# Designing a minibinder against an LprI-like protein

The target was the lysozyme inhibitor LprI-like N-terminal domain-containing protein from Rhodobacterales.

Target sequence: MKRLLAAMLCAFCVPSAVFSDPATECGGSSQVEIGACVAETLERVDLTVDIYLGFAMRAAEALDEITGRSSAVPALDAGQAAWSAYRDAHCDYVGATFGGGSGTAIGVDSCKIKLGRDRAEDLMRYAQ

Starting binder sequence: DEYSEFLREELLQAIRLVIRMAGNSKEAREKIRKLVEAYLPDMKDEDKEEAKEEVQKVIEEGLQ

Here is the predicted structure of the unmutated complex.
Amino acid sequence: MKRLLAAMLCAFCVPSAVFSDPATECGGSSQVEIGACVAETLERVDLTVDIYLGFAMRAAEALDEITGRSSAVPALDAGQAAWSAYRDAHCDYVGATFGGGSGTAIGVDSCKIKLGRDRAEDLMRYAQ
Amino acid sequence: DEYSEFLREELLQAIRLVIRMAGNSKEAREKIRKLVEAYLPDMKDEDKEEAKEEVQKVIEEGLQ
Repeated sequence: MKRLLAAMLCAFCVPSAVFSDPATECGGSSQVEIGACVAETLERVDLTVDIYLGFAMRAAEALDEITGRSSAVPALDAGQAAWSAYRDAHCDYVGATFGGGSGTAIGVDSCKIKLGRDRAEDLMRYAQ
Repeated sequence: DEYSEFLREELLQAIRLVIRMAGNSKEAREKIRKLVEAYLPDMKDEDKEEAKEEVQKVIEEGLQ
């Protein structure tokens, strides 16, 4: 019991699984409320991806100027396009796993949020 | 609440990055406005006021 309590405290010092599942994060009393919350969450995530990409691109431009190479900018651009296509395709598959069920939109949006957060983290590191 | 604190931390992290990268430019102000508009409505009212104060403080510190 005391070891389990200590592990729980350490888990709170590290980002917990509670904030890694968008639908659980939203909490919500109903599918309508959860659906609205994940849709708004996805809008925020997409906004941060767009903003962070802009700064990461500036960092890539600066690197190519310093090195005299034409490599970082095109690689970041191509990587972003591939990431976007992958997110859409993969989350379409996740949606299909619902078989037309009522939770499909929440599942698709949650999938996009998770991948978007991962990408935003990468882009933030590239920007700095 | 815990969710509002999470949102506030995300918002402030994003604003600090924008200020570091774009300073007091028109671009920075527009991006900060968009971020605030996206994050504040999902916070509890009490947490909104605290978040607004912290956002203002971060902007002022970043412009020094």

Every structure and binding outcome described here was predicted by computation rather than measured.

## Contacts along the two binder helices

The predicted consequence of K34→I in the binder was essentially unchanged binding. On helix 2, isoleucine packed against target L47, which lysine had only grazed, but binder R20 lost contact with target Q128. The starting design remained the template, the running best on which each candidate was built.

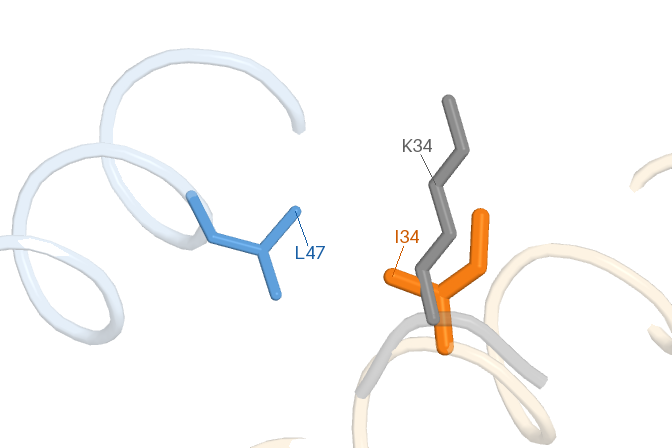
K34→I beside target L47, with the old side chain gray, the new one orange and target residues blue. These views use one predicted model apiece and draw its polar contacts as dashes; some don't hold up in repeat predictions, and the text doesn't count them.

E10→Y + L35→S was expected to lower affinity sharply. Binder E10 had brushed target R117, and L35 had rested against target L47 and I51. The candidate could not be placed reliably, so lost hydrophobic packing was only a possible cause.

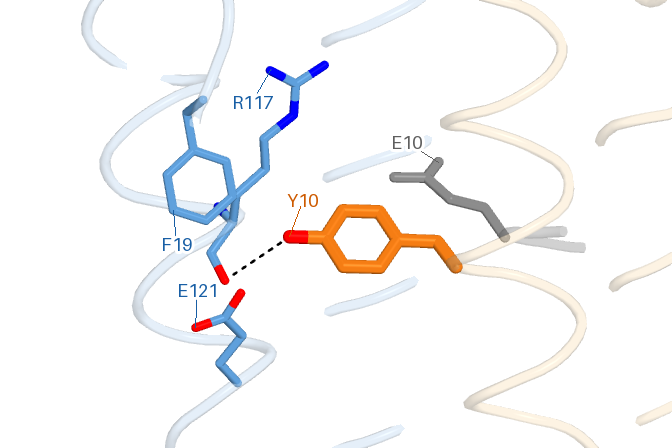
E10→Y with target F19, R117 and E121.

Carrying L7→M + Q13→H, the binder was modelled to bind much as before. On helix 1, methionine made fuller contact with target R44 and histidine took over glutamine's packing against target M124, while binder R20 left target Q128. Neither mutation was kept.

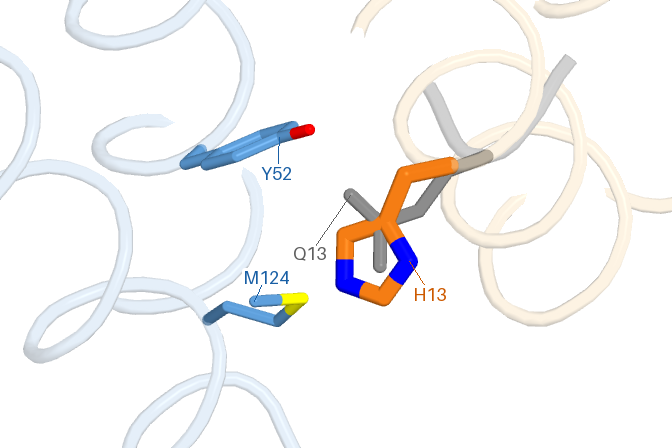
Q13→H with target Y52 and M124.

The predicted grip of the E27→N candidate loosened. Glutamate on helix 2 had formed a salt bridge with target R58, whereas the shorter, neutral asparagine found no stable partner, suggesting that the charge pair mattered.

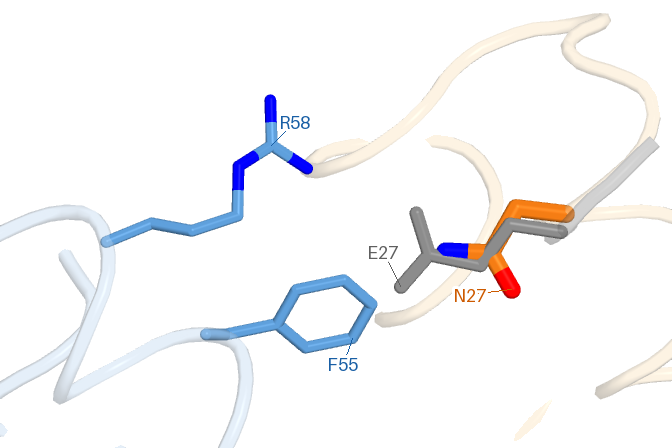
E27→N with target F55 and R58.

The computed consequence of F6→E + K31→E + A38→Q was greatly weakened binding. In the template, F6 had grazed target E25 and R117, K31 had lain against target I51 and F55, and A38 against target R44. No dependable arrangement emerged to show which change hurt.

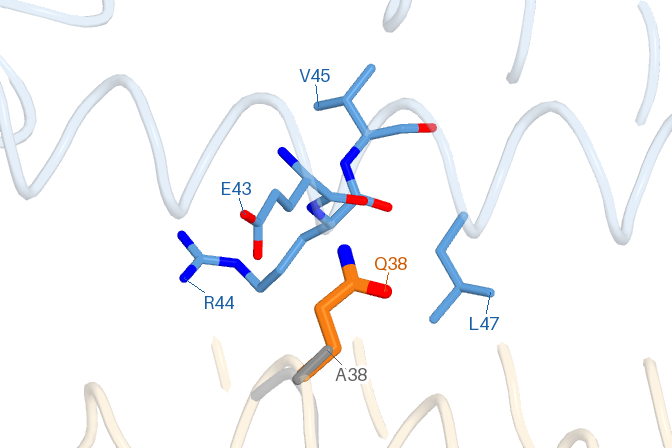
A38→Q laid onto the template's pose, with target E43, R44, V45 and L47.

L35→I was expected to lower affinity. Isoleucine kept the contact with target I51 but lost target L47, and binder A14 parted from target Y52. Since these side chains differ only in branching, shape appeared to matter alongside hydrophobicity.

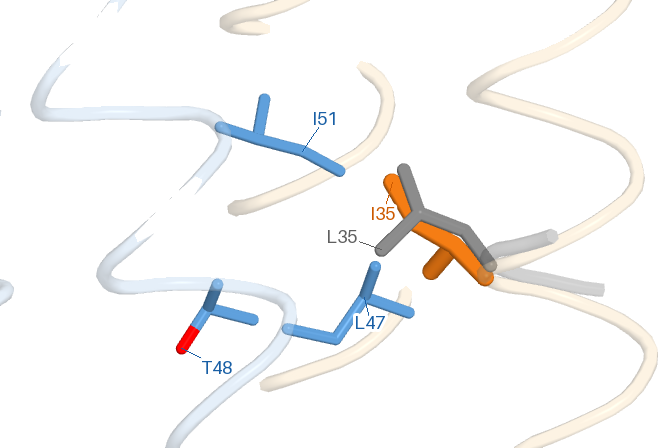
L35→I with target L47, T48 and I51.

With V18→W + E27→M, the binder was predicted to bind far less readily, and its placement became uncertain. Tryptophan may have been too bulky where valine had met target F55, and methionine could not preserve the salt bridge to target R58.

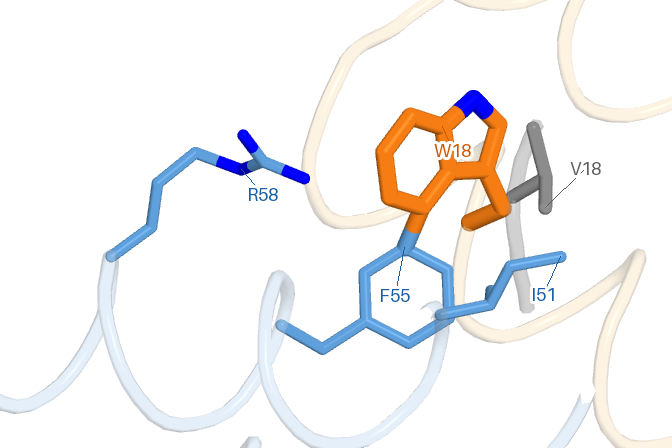
V18→W with target I51, F55 and R58.

## Around target R44

The modelled grip of the L7→Q + E10→D candidate loosened. Glutamine turned a glancing contact with target R44 into a hydrogen bond, and the backbone of binder A38 also bonded to that arginine. The shorter aspartate, however, lost the light contact with target R117. Added hydrogen bonds did not guarantee improvement.

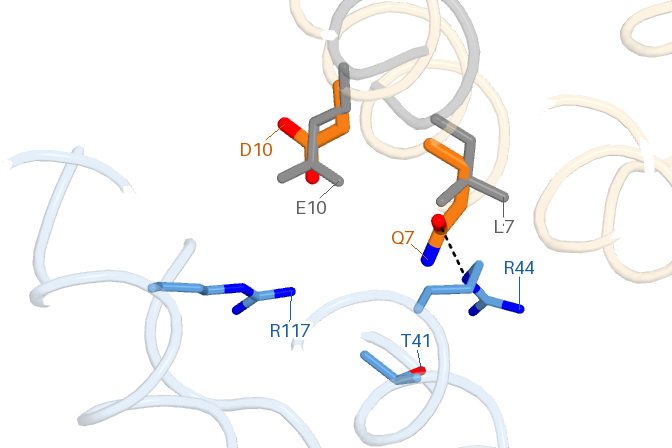
L7→Q + E10→D with target T41, R44 and R117.

The predicted consequence of E2→K + Y3→K + Q13→S was weakened binding. Binder Y3 had packed against target E25 and hydrogen-bonded to target R44; lysine lay against target C37 instead. Serine lost target M124, and position 2 stayed unengaged. Binder L7 gained packing against target R44 as R20 left target Q128, but the losses apparently prevailed.

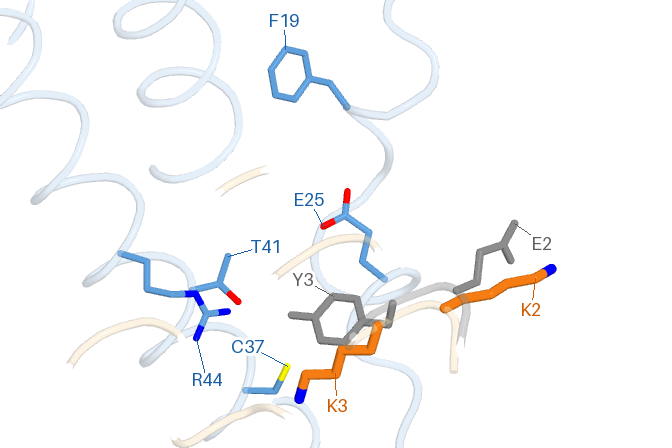
E2→K + Y3→K with target F19, E25, C37, T41 and R44.

D42→A was expected to raise affinity greatly, and this candidate became the template. Aspartate had formed a salt bridge with target R44 but also sat near the negative charge of target E40. Alanine only brushed the arginine, so relief of repulsion probably outweighed the lost bridge.

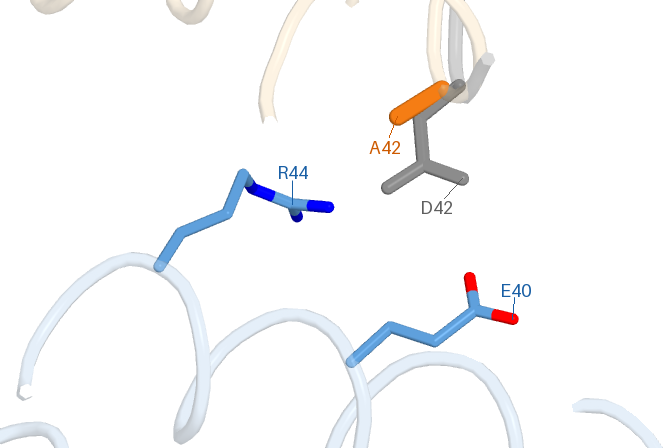
D42→A with target E40 and R44.

Given Y39→N, the new template was predicted to bind much less readily. Tyrosine on helix 2 had spanned target R44 and T48, while asparagine reached only the arginine. A new hydrogen bond from binder Y3 to target T41 apparently could not compensate.

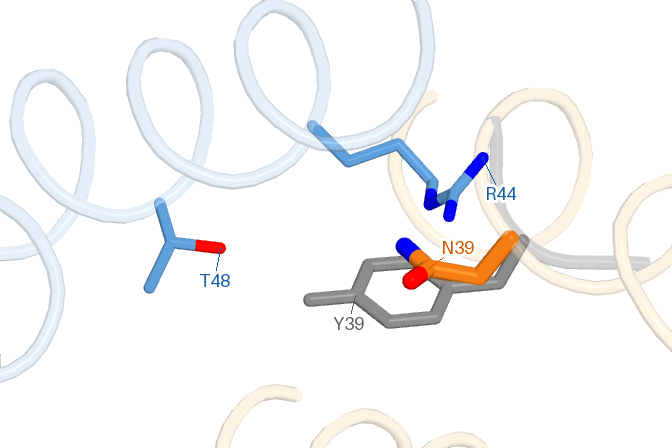
Y39→N with target R44 and T48.

## Target Y52 and the surrounding surface

The computed grip of the A14→Q + K26→E + K31→G candidate tightened, making it the template. Glutamine on helix 1 hydrogen-bonded to target Y52, where alanine had simply packed. Binder position 26 remained unengaged, and glycine reduced lysine's packing against target I51 and F55 to a light touch on the former.

The binder also shifted: M21 gained target Y52 and M124, and Y3 gained target C26, while binder F6, Q13 and L17 lost target R117, M124 and Y52, respectively. No single mutation could be credited.

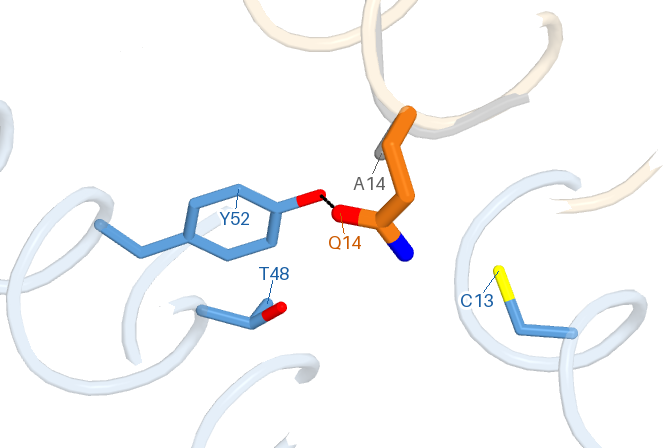
A14→Q with target C13, T48 and Y52, the old binder laid onto the new pose.

The predicted consequence of Q14→F + Y39→W was much weaker binding. Phenylalanine traded the hydrogen bond to target Y52 for packing against target T48, and binder M21 lost target Y52 too. Tryptophan still met target R44, though perhaps with a poorer fit.

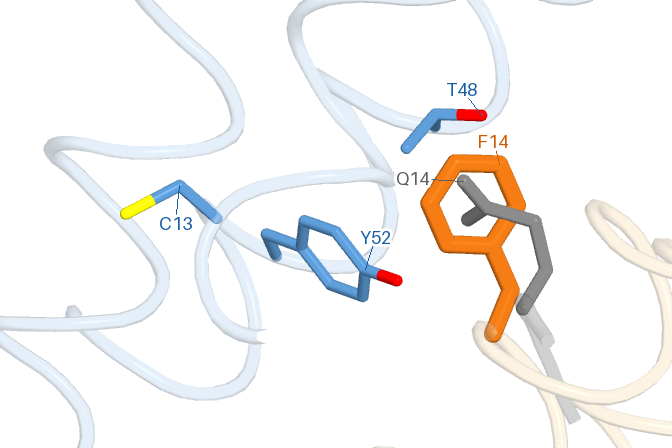
Q14→F with target C13, T48 and Y52.

Y3→F + Q14→E + R20→D was expected to lower affinity steeply. Phenylalanine kept tyrosine's packing but, lacking a hydroxyl, lost the hydrogen bond to target R44, which binder A38 also left. Glutamate still bonded to target Y52, and position 20 remained unengaged. The missing hydroxyl or the added negative charge could have been responsible.

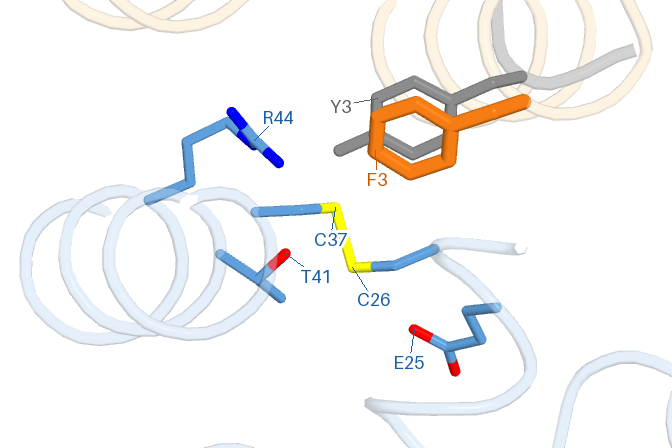
Y3→F with target E25, C26, C37, T41 and R44.

Bearing I15→V, the binder was modelled to bind about as before, and the template stood. Neither side chain at this helix 1 position made lasting contact with the target.

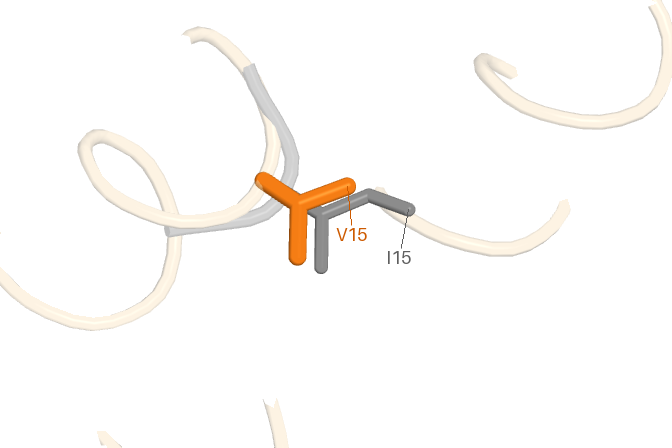
I15→V, with no target residue near enough to draw.

The predicted grip of the R20→K + Y39→L candidate loosened greatly. Lysine newly grazed target Q128, leucine still packed against target R44, and binder Y3 gained a hydrogen bond to target T41. These contacts did not explain the drop, although it echoed the earlier replacements of binder Y39.

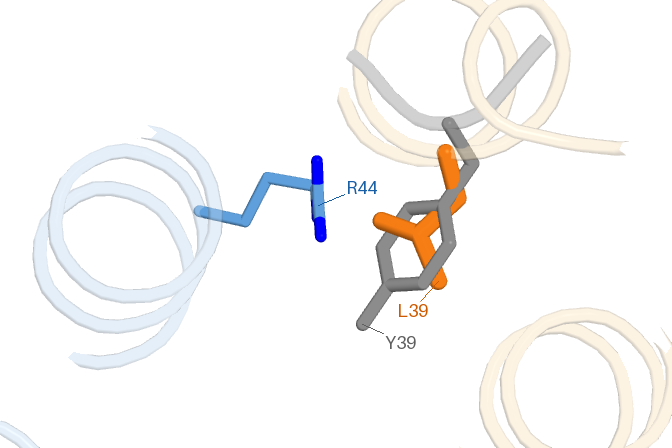
Y39→L with target R44.

## Along binder helix 1

The computed consequence of L17→A + A22→G was strengthened binding, and both mutations entered the template. Packing against target M124 and F55, respectively, dwindled to light contact, with the new alanine also brushing target Y52. Binder E10 gained a salt bridge with target R117, and binder Q14 moved its hydrogen bond from target Y52 to T48, packing there too. Smaller residues may have let the helix settle differently.

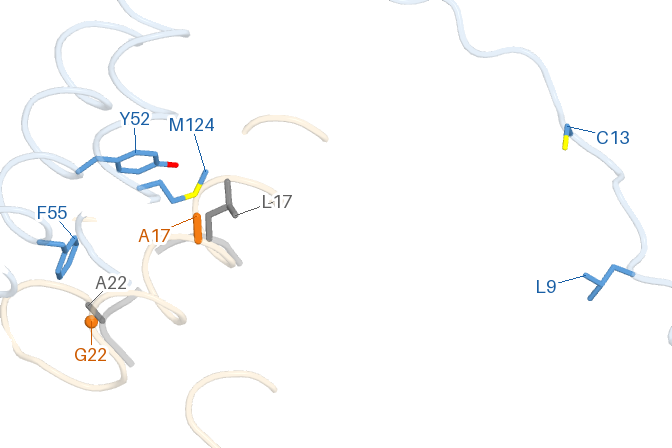
L17→A + A22→G with target L9, C13, Y52, F55 and M124.

E2→L + Y3→V + Q14→F was expected to lower affinity and was not kept. Binder positions 2 and 6 lost target F19. Valine retained only target C26, giving up target E25, C37 and R44. Phenylalanine kept the packing against target T48 but lost that hydrogen bond. Its backbone bond to target Y52, and new packing there by binder A17 and V18, apparently fell short of compensating.

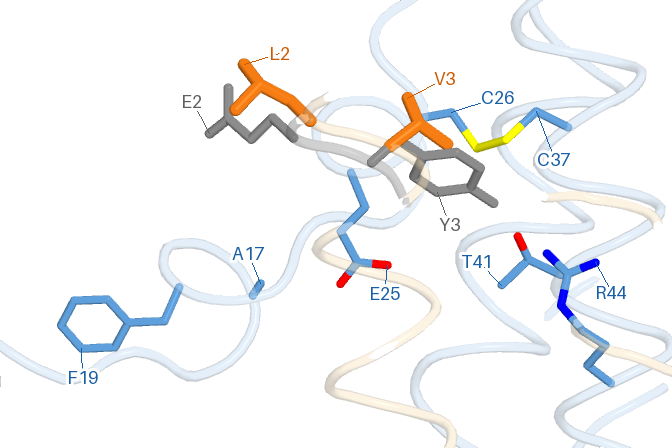
E2→L + Y3→V with target F19, E25, C26, C37 and R44.

## The whole interface

The best design carried A14→Q + L17→A + A22→G + K26→E + K31→G + D42→A. It was predicted to bind far better than the starting design, with a confidently modelled interface.

Final binder sequence: DEYSEFLREELLQQIRAVIRMGGNSEEAREGIRKLVEAYLPAMKDEDKEEAKEEVQKVIEEGLQ

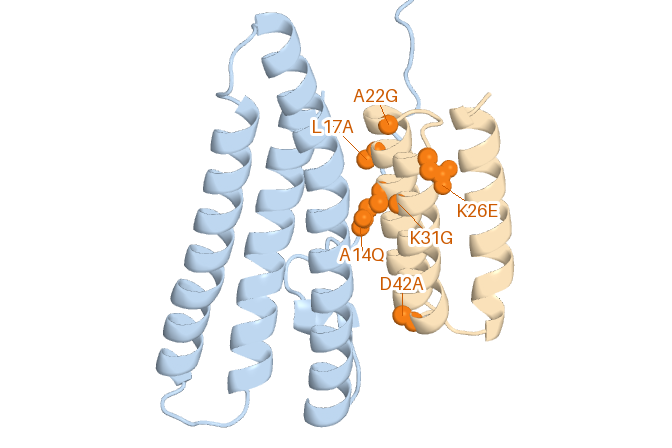
The final complex, with the target pale blue, the binder pale orange and side chains that differ from the start as orange spheres.

On binder helix 1, the predictions favored tyrosine at position 3, packed against target E25, C26 and C37 and hydrogen-bonded to target R44. They also favored glutamate at 10 for target R117, glutamine at 14 for target T48, and small residues at 17 and 22, although all these positions were varied only in combinations. Binder E2 and F6 covered target F19, while hydrophobic V18 and M21 met target F55, with the methionine extending to target Y52, M124 and A127.

On helix 2, single mutations gave firmer evidence. The predictions favored glutamate at 27 for target R58, leucine at 35 against target I51, tyrosine at 39 against target R44, and neutral alanine at 42. They disfavored an acidic side chain beside target E40, the tested replacements of binder E27, L35 and Y39, and, less certainly, the loss of binder Y3 or bulky aromatics at binder positions 14 and 18.